# Refining a minibinder against Hcp1, step by step

The target is protein Hcp1 from Streptomyces smaragdinus, possibly a single domain of it: MAAEHEQPGVSGTYFLQIDGIPGTSTNIRHQREIEIESYSLGVMTAEAVPGGGGGGGAGKPEFIDFSFTKAPDSTSPLIFKSAVTGTHHKKAVLTADKGGDQPQTYLKITMEDVIVSGFSTSGQSEDSSSEEVSLDYGKITMSSLAPDGTFVTTCWNRKTAKAC

The starting design is an 89-residue minibinder: DKKLNLLAAFIRVLKDVEIGGEFTEEKLLEELESLFGDELSEKQAKEIAKIGIEYAKEKGLLKNFNFNNFDQKEFKKFIEKLYKKVILQ

Backbone model:
């Protein structure tokens, strides 16, 4: 029971809320959120790029769009429409949980002023179909669980280039 | 399903409280707008938020929340009554 209590490698630990795009999750902690398989977010500055010989200076942050993968479901046409029409969503929120019977949120990423900047879907008869989605955002807040049980939070507004 | 939206709105605010936030009328109104959009009038949303903040005060949920010792059955009954009172009217 102990080690097998949590499903290895495929636990549904990531959920994404996008305002205006109701997800299919029935998990009470993540009601009407999108279950996602993976996500990626990045930011780089000159000081954070080891071995980067070029510009060298204390740089402005360069943000990578938030990207994620999901299985095709009823949110797919809604996300597709949002990408085609350039819809602005007020907020998108990633939540990462750990633990089996008693889940604990350990990461929350809140994005504001959000646009679906990319959507691709591909299918293969032998593999599960997968969709890749990218979100552009104007403001980002990251909250992470510290060892003392409190959350450490940092916020950046890309439009003003300031902490918030 | 509007009852599920109402449930989700409250849960989203409580999840923010669990990570150190505070249960406020403003936050509940924001989640109601997110989940209901045009399907909930401004009057209905304000009524829900007013009743919601009083519930949170009564149950001690304004600043501290732990999902693992949360009385979900009592909460769902509250949501059912709130739904019938404000939305089904």
């Amino acid at each position: 029971m102990a080690a097998e209590h949590e499903q290895p490698g495929v636990s549904g630990t990531y959920f994404l809320q996008i305002d205006g795009i109701p997800g299919t999750s029935t998990n009470i902690r993540h009601q009407r959120e999108i279950e996602i398989e993976s996500y990626s977010l990045g930011v780089m500055t000159a000081e954070a790029v080891p071995g980067g010989g070029g510009g060298g200076g204390a740089g402005k942050p360069e943000f990578i769009d938030f990207s994620f993968t999901k299985a095709p479901d009823s949110t797919s046409p809604l996300i597709f429409k949002s990408a085609v029409t350039g819809t602005h969503h007020k907020k998108a929120v990633l939540t990462a949980d750990k633990g089996g019977d008693q889940p604990q949120t350990y990461l929350k990423i809140t994005m504001e002023d959000v646009i679906v900047s990319g959507f691709s879907t591909s299918g293969q008869s032998e593999d599960s179909s997968s969709e890749e989605v990218s979100l552009d955002y104007g403001k980002i807040t990251m909250s992470s669980l510290a060892p003392d049980g409190t959350f450490v939070t940092t916020c950046w507004n890309r439009k003003t280039a300031k902490a918030c | 399903d509007k009852k599920l939206n109402l449930l989700a709105a409250f849960i989203r605010v409580l999840k923010d409280v669990e990570i150190g936030g505070e249960f406020t009328e403003e936050k509940l109104l924001e989640e109601l707008e997110s989940l209901f959009g045009d399907e909930l009038s401004e009057k209905q949303a304000k009524e829900i938020a007013k009743i919601g903040i009083e519930y949170a005060k009564e149950k001690g949920l304004l600043k501290n929340f732990n999902f693992n010792n949360f009385d979900q059955k009592e909460f769902k009954k509250f949501i059912e009554k709130l739904y019938k009172k404000v939305i089904l009217q």

The site centers on a target loop running from Ile28 to Arg32, followed by Glu33 on a strand. Nearby strands contribute Gln17, Lys91, Thr95, Thr105, Lys108 and Phe151, and other loops add Asp19, Lys90 and Gln102. The binder lays its first helix across this surface, with further contacts from helix 2, helix 4 and a loop.

Nothing here is measured in a lab: the structures and the effect of each change are computed predictions. Each step changes the reference, meaning the best design so far, and is judged against it.

## 1. Asparagine in place of Glu31

Binder Glu31, on helix 2, forms a salt bridge with target Lys91. Per the model, binding with asparagine here moves neither up nor down. The shorter, neutral side chain makes no lasting contact, which suggests that the bridge contributes little. The starting design remains the reference.

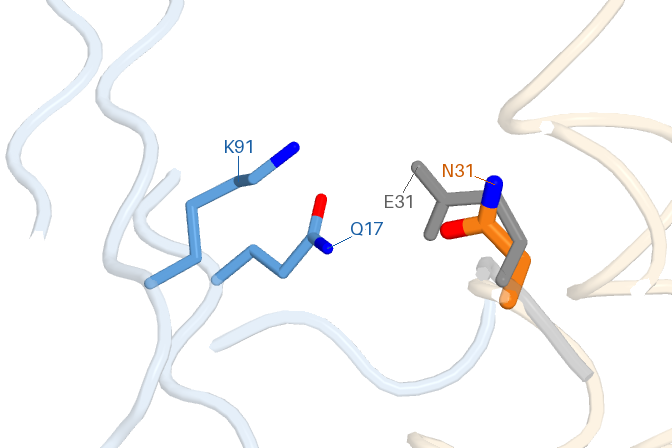
Asparagine in place of binder Glu31 near target Gln17 and Lys91, with the old side chain gray, the new one orange and target residues blue. In every panel, a dashed line is a polar contact in that particular model; the description keeps to bonds found in a majority of the models.

## 2. Glutamate in place of Asp16

Binder Asp16, on helix 1, pairs with target Lys108. With glutamate, the predicted affinity stays about where it is. The salt bridge survives, probably because a flexible lysine can meet an acid of either length. The reference keeps aspartate.

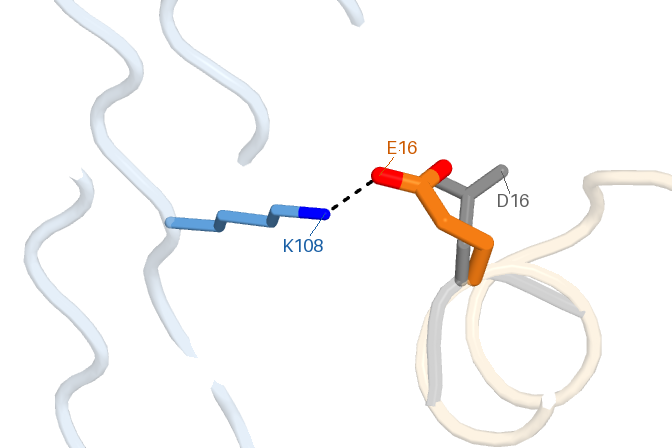
Glutamate in place of binder Asp16, beside target Lys108.

## 3. Glutamate in place of Asn5

Early in helix 1, binder Asn5 hydrogen-bonds to target Arg32. When glutamate is introduced, modelled binding holds steady. Glu5 rests against Arg32 and forms a salt bridge with it, but one polar contact seems about as useful as the other. The change is not kept.

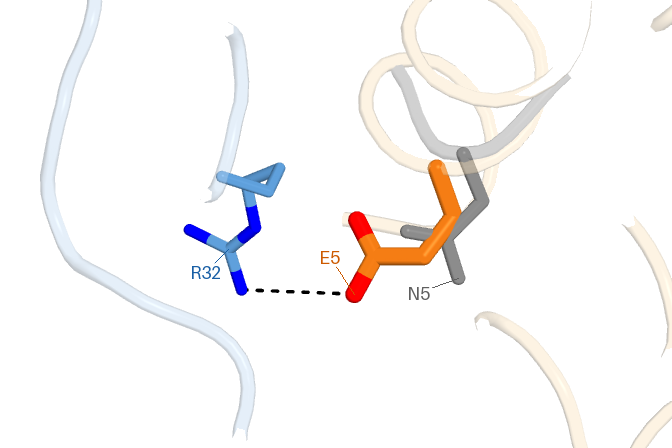
Glutamate in place of binder Asn5, beside target Arg32.

## 4. Lysine in place of Glu33

The binder's Glu33, on helix 2, only grazes target Lys90. Computed against the reference, the charge reversal is roughly flat for binding. Lys33 finds no stable partner, while binder Ile19 picks up a contact with target Thr105. Charge at this peripheral position appears to matter little, and the reference stands.

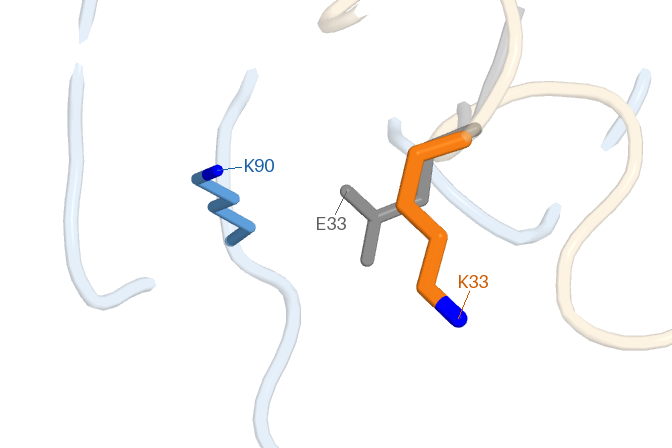
Lysine in place of binder Glu33, near target Lys90.

## 5. Threonine in place of Lys76

Binder Lys76, on helix 4, brushes target Ile28 and is shortened to threonine. The predicted outcome for binding is essentially no change. Thr76 has no consistent contact with the target, so the original touch is probably incidental. Lysine stays.

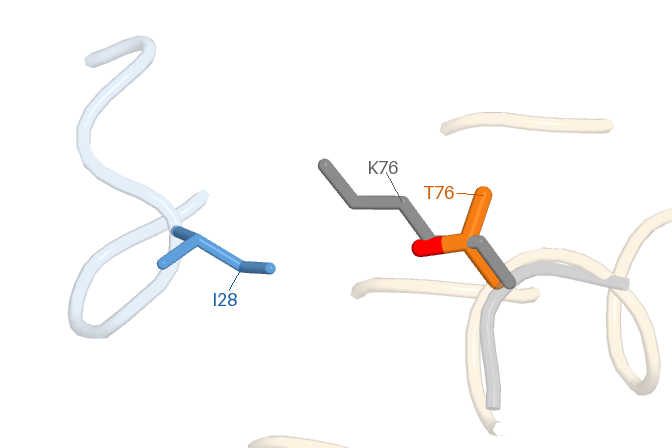
Threonine in place of binder Lys76, near target Ile28.

## 6. Arginine in place of Lys15

Binder Lys15, on helix 1, lies against target Arg29, hydrogen-bonds to its backbone and to His30, and forms a salt bridge with target Glu33. Per the model, binding with arginine moves upward.

Arg15 preserves all of these interactions and adds a hydrogen bond to target Thr95. Its guanidinium group keeps the positive charge while offering hydrogen bonds in more directions, which likely suits this cluster of polar partners. This design becomes the reference.

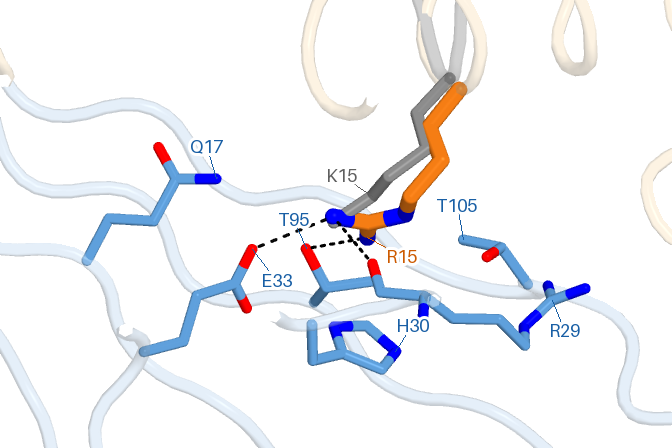
Arginine in place of binder Lys15, among target Gln17, Arg29, His30, Glu33, Thr95 and Thr105.

## 7. Asparagine in place of Ile19

Binder Ile19, on helix 1, sits against target Thr105, Lys108 and Phe151. With asparagine, the predicted affinity falls steeply.

Asn19 does not hold on to the target, and binder Asp16 loses its bridge to Lys108, although Arg15 gains a hydrogen bond to target Gln17. An aromatic ring, a threonine methyl and a lysine's carbon chain make a nonpolar patch, which an amide probably covers poorly. Isoleucine is retained.

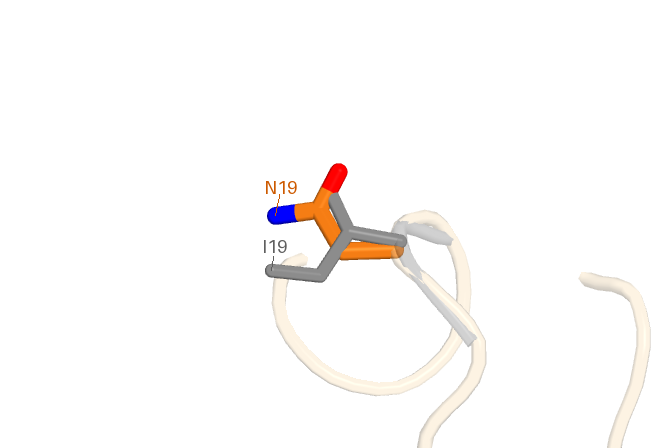
Asparagine in place of binder Ile19, with the old binder overlaid on the new pose.

## 8. Serine in place of Glu30

Binder Glu30, on helix 2, has no regular partner on the target. When serine is introduced, modelled binding holds about level. Ser30 comes just within reach of target Lys91, apparently too lightly to matter. The reference is unchanged.

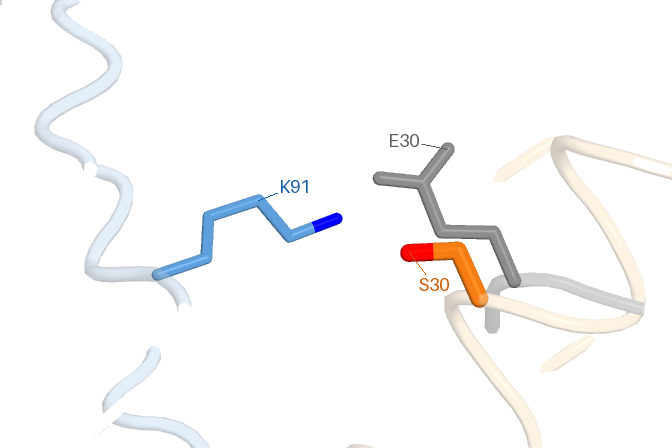
Serine in place of binder Glu30, near target Lys91.

## 9. Glycine in place of Glu18

Binder Glu18, on helix 1, forms a salt bridge with target Arg29. Computed against the reference, glycine is strongly negative for binding.

The bridge disappears, binder Arg15 trades its packing on Arg29 for packing on target His30, and binder Phe67 loses target Ile28. The acid may help position the target loop for these neighbors, though glycine could also loosen the helix. The change is discarded.

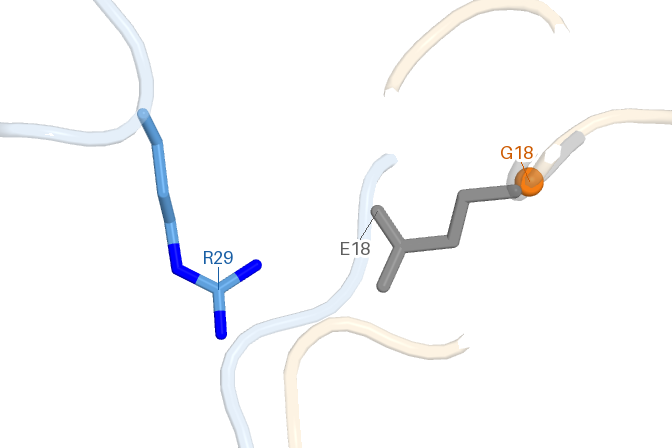
Glycine in place of binder Glu18, near target Arg29.

## 10. Glutamine in place of Glu18

The same binder glutamate, paired with target Arg29, now becomes a neutral amide of similar size. The predicted outcome for binding is a decline, milder than with glycine.

Gln18 makes no persistent contact, and binder Arg15 and Phe67 rearrange their contacts just as in step 9. Since the shape is nearly preserved, the missing charge is the likely cause. The reference keeps Glu18.

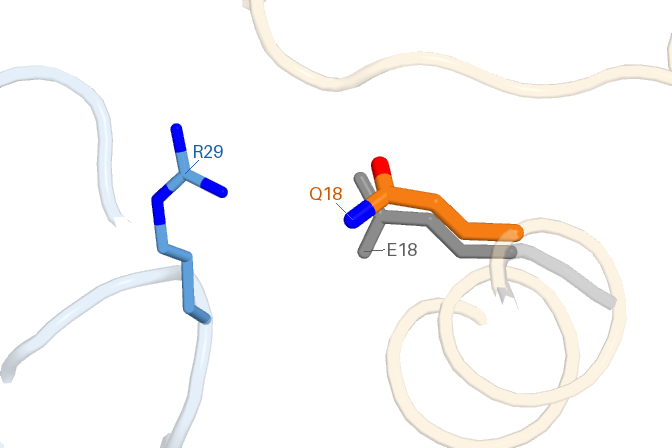
Glutamine in place of binder Glu18, near target Arg29.

## 11. Alanine in place of Glu18

Here the binder's partner for target Arg29 is trimmed to a methyl group. Per the model, binding moves far downward.

Ala18 has no stable contact, and again binder Arg15 comes off target Arg29 and Phe67 off target Ile28. Alanine favors helices, so flexibility alone is unlikely to explain the glycine result. Together, the variants suggest that charge matters and that a long polar side chain partly softens its loss. Glutamate stays.

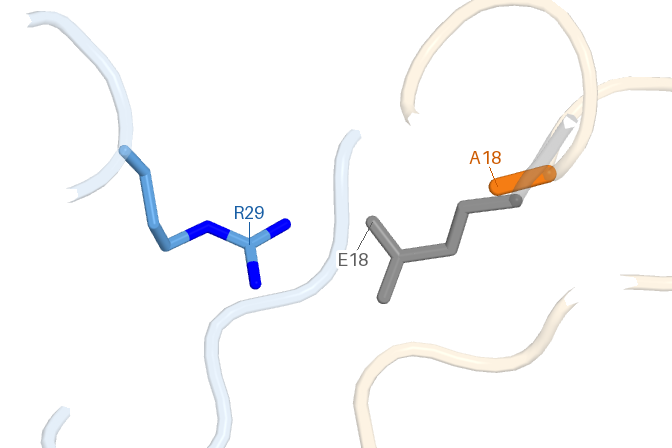
Alanine in place of binder Glu18, near target Arg29.

## 12. Aspartate in place of Asn68

Asn68, in a binder loop, rests on target Gln102. With aspartate, the expected affinity moves downward. Asp68 still touches Gln102, but neighboring Phe67 loses target Ile28. The added charge may disturb the binder loop, although the contacts do not show how. The change is dropped.

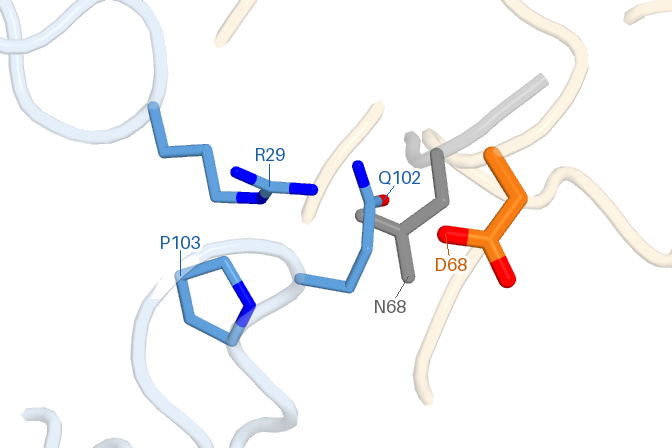
Aspartate in place of binder Asn68, with target Arg29, Gln102 and Pro103.

## 13. Tyrosine in place of Leu7

Binder Leu7, on helix 1, leans on target Gln31. When tyrosine is introduced, modelled binding improves.

Tyr7 keeps that contact and hydrogen-bonds to the backbone of target Ile28, a bond that leucine's side chain cannot make. Binder Ala8 now touches target Arg32, and Arg15 gains a hydrogen bond to target Gln17 and packing on His30. Binder Ile11 and Gln72, meanwhile, release Ile28. The benefit may come from the new backbone bond or from this wider resettling. Tyr7 joins Arg15 in the reference.

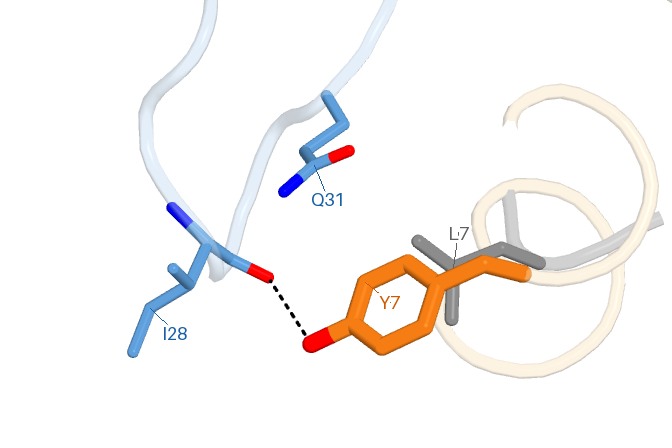
Tyrosine in place of binder Leu7, beside target Ile28 and Gln31.

## 14. Isoleucine in place of Ala8

Binder Ala8, on helix 1, touches target Gln31 and Arg32. Computed against the reference, isoleucine is positive for binding.

Ile8 meets the same residues, and its larger side chain plausibly fits more snugly against their carbon chains. The gain comes even though binder Tyr7 loses its contacts with target Ile28 and Gln31, and Ile11 loses target Arg29. A contact that accompanies one improvement need not survive the next. Ile8 is carried forward.

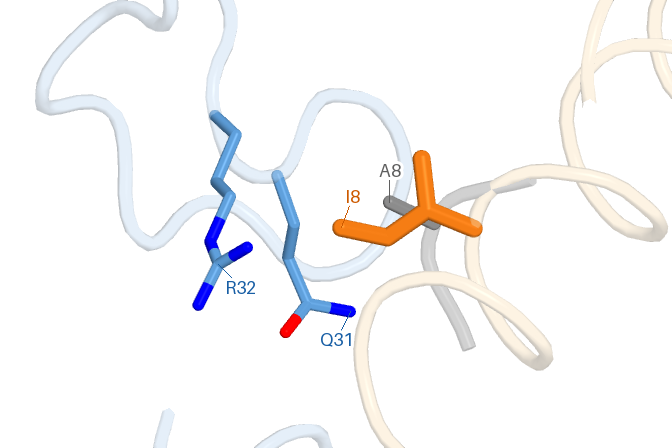
Isoleucine in place of binder Ala8, against target Gln31 and Arg32.

## 15. Phenylalanine in place of Arg15

Binder Arg15 lies along target Arg29 and His30, hydrogen-bonds to both, and pairs with target Glu33. It is exchanged for an aromatic ring. The predicted outcome for binding is a large decline.

Phe15 nestles against target Arg29, His30, Thr95 and Thr105, but the hydrogen bonds and salt bridge are gone. Binder Tyr7 regains target Gln31, while Ser34 stops packing against target Asp19. Filling this space evidently cannot replace satisfying its polar groups. The reference keeps arginine.

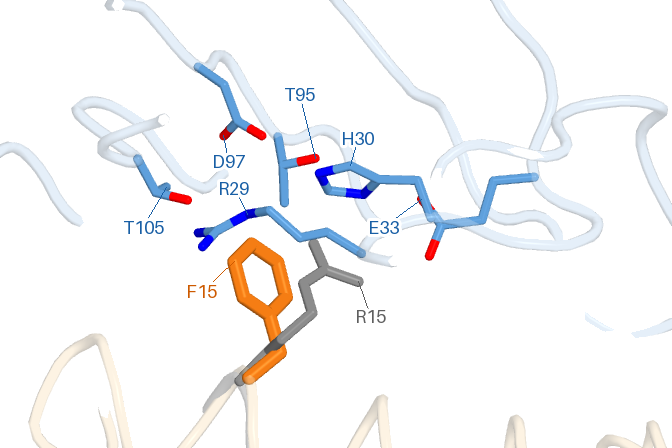
Phenylalanine in place of binder Arg15, among target Arg29, His30, Glu33, Thr95, Asp97 and Thr105.

## 16. Alanine in place of Arg12

Binder Arg12, on helix 1, lies against target Gln17 and forms a salt bridge with target Glu33. Per the model, binding with alanine moves downward.

Ala12 keeps neither contact, and binder Ser34 loses its packing on target Asp19. Arginine probably helps through both reach and charge, which this change removes together. Arg12 remains.

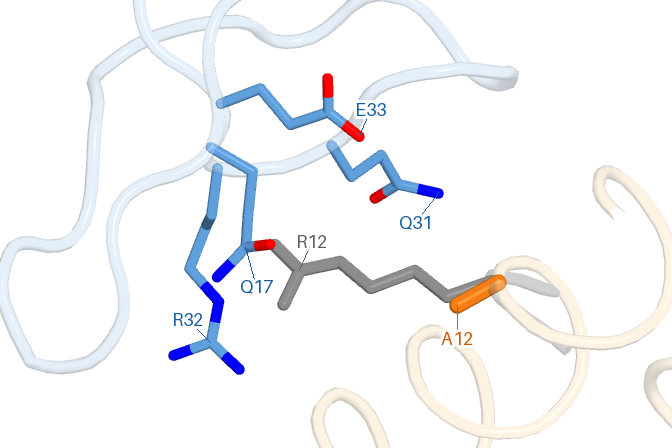
Alanine in place of binder Arg12, near target Gln17, Gln31, Arg32 and Glu33.

## 17. Tyrosine in place of Ile8

Binder Ile8 sits against target Gln31 and Arg32. With tyrosine, the predicted affinity drops sharply.

Tyr8 touches both residues and hydrogen-bonds to their backbones, but the binder shifts on the target. Binder Arg12 switches from target Glu33 to Asp19, Asn5 loses its bond to target Arg32, and Arg15 no longer packs on target Arg29. The ring is probably too large for the original arrangement, so its new bonds come at the expense of others. The change is not kept.

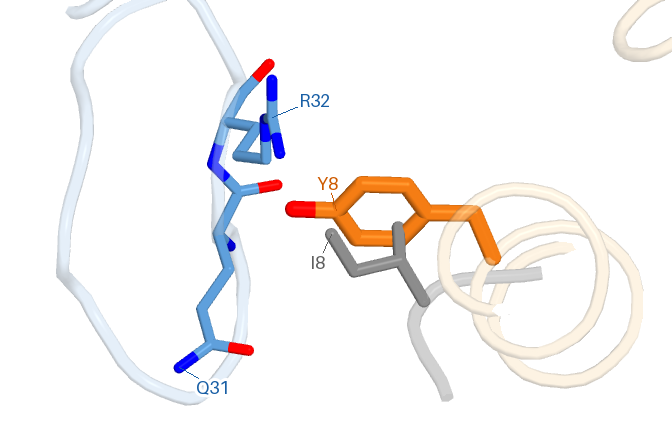
Tyrosine in place of binder Ile8, beside target Gln31 and Arg32.

## What this target wants from a binder

The best design overall is the reference from step 14: DKKLNLYIAFIRVLRDVEIGGEFTEEKLLEELESLFGDELSEKQAKEIAKIGIEYAKEKGLLKNFNFNNFDQKEFKKFIEKLYKKVILQ

It carries tyrosine in place of Leu7, isoleucine in place of Ala8 and arginine in place of Lys15. It is predicted to bind far better than the starting design, with a confidently modelled interface.

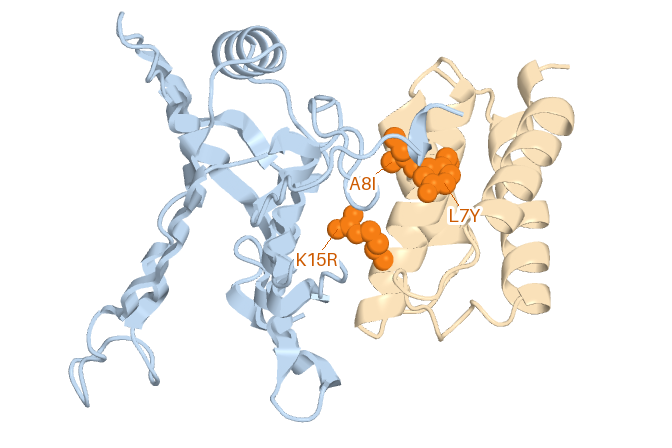
The final complex, with the target pale blue, the binder pale orange and the side chains that differ from the start as orange spheres.

The predictions favor a first helix that combines polar and nonpolar anchors. Binder position 15 does best with arginine, bonding to the target's Arg29 backbone, His30 and Glu33, with Arg12 also reaching that glutamate. Position 19 favors a hydrophobic side chain against target Thr105, Lys108 and Phe151. Position 8 favors a medium-sized aliphatic one against target Gln31 and Arg32. Glutamate at 18 and tyrosine at 7 are also preferred, although neither shows a steady contact in the final model, so their roles are less certain.

In the binder loop, Phe67 covers target Ile28 and Arg29, while Asn68 bonds to Arg29 and rests on Gln102. The changes tried at binder positions 5, 16, 30, 31, 33 and 76 make little predicted difference, even where a salt bridge is gained or lost.

The predictions argue against aromatic rings at binder positions 8 and 15, a polar amide at 19, neutral residues at 18, trimming Arg12 and placing an acid at 68. Above all, they favor changes that add to the fit while leaving the network around the target's Ile28 to Glu33 segment largely in place.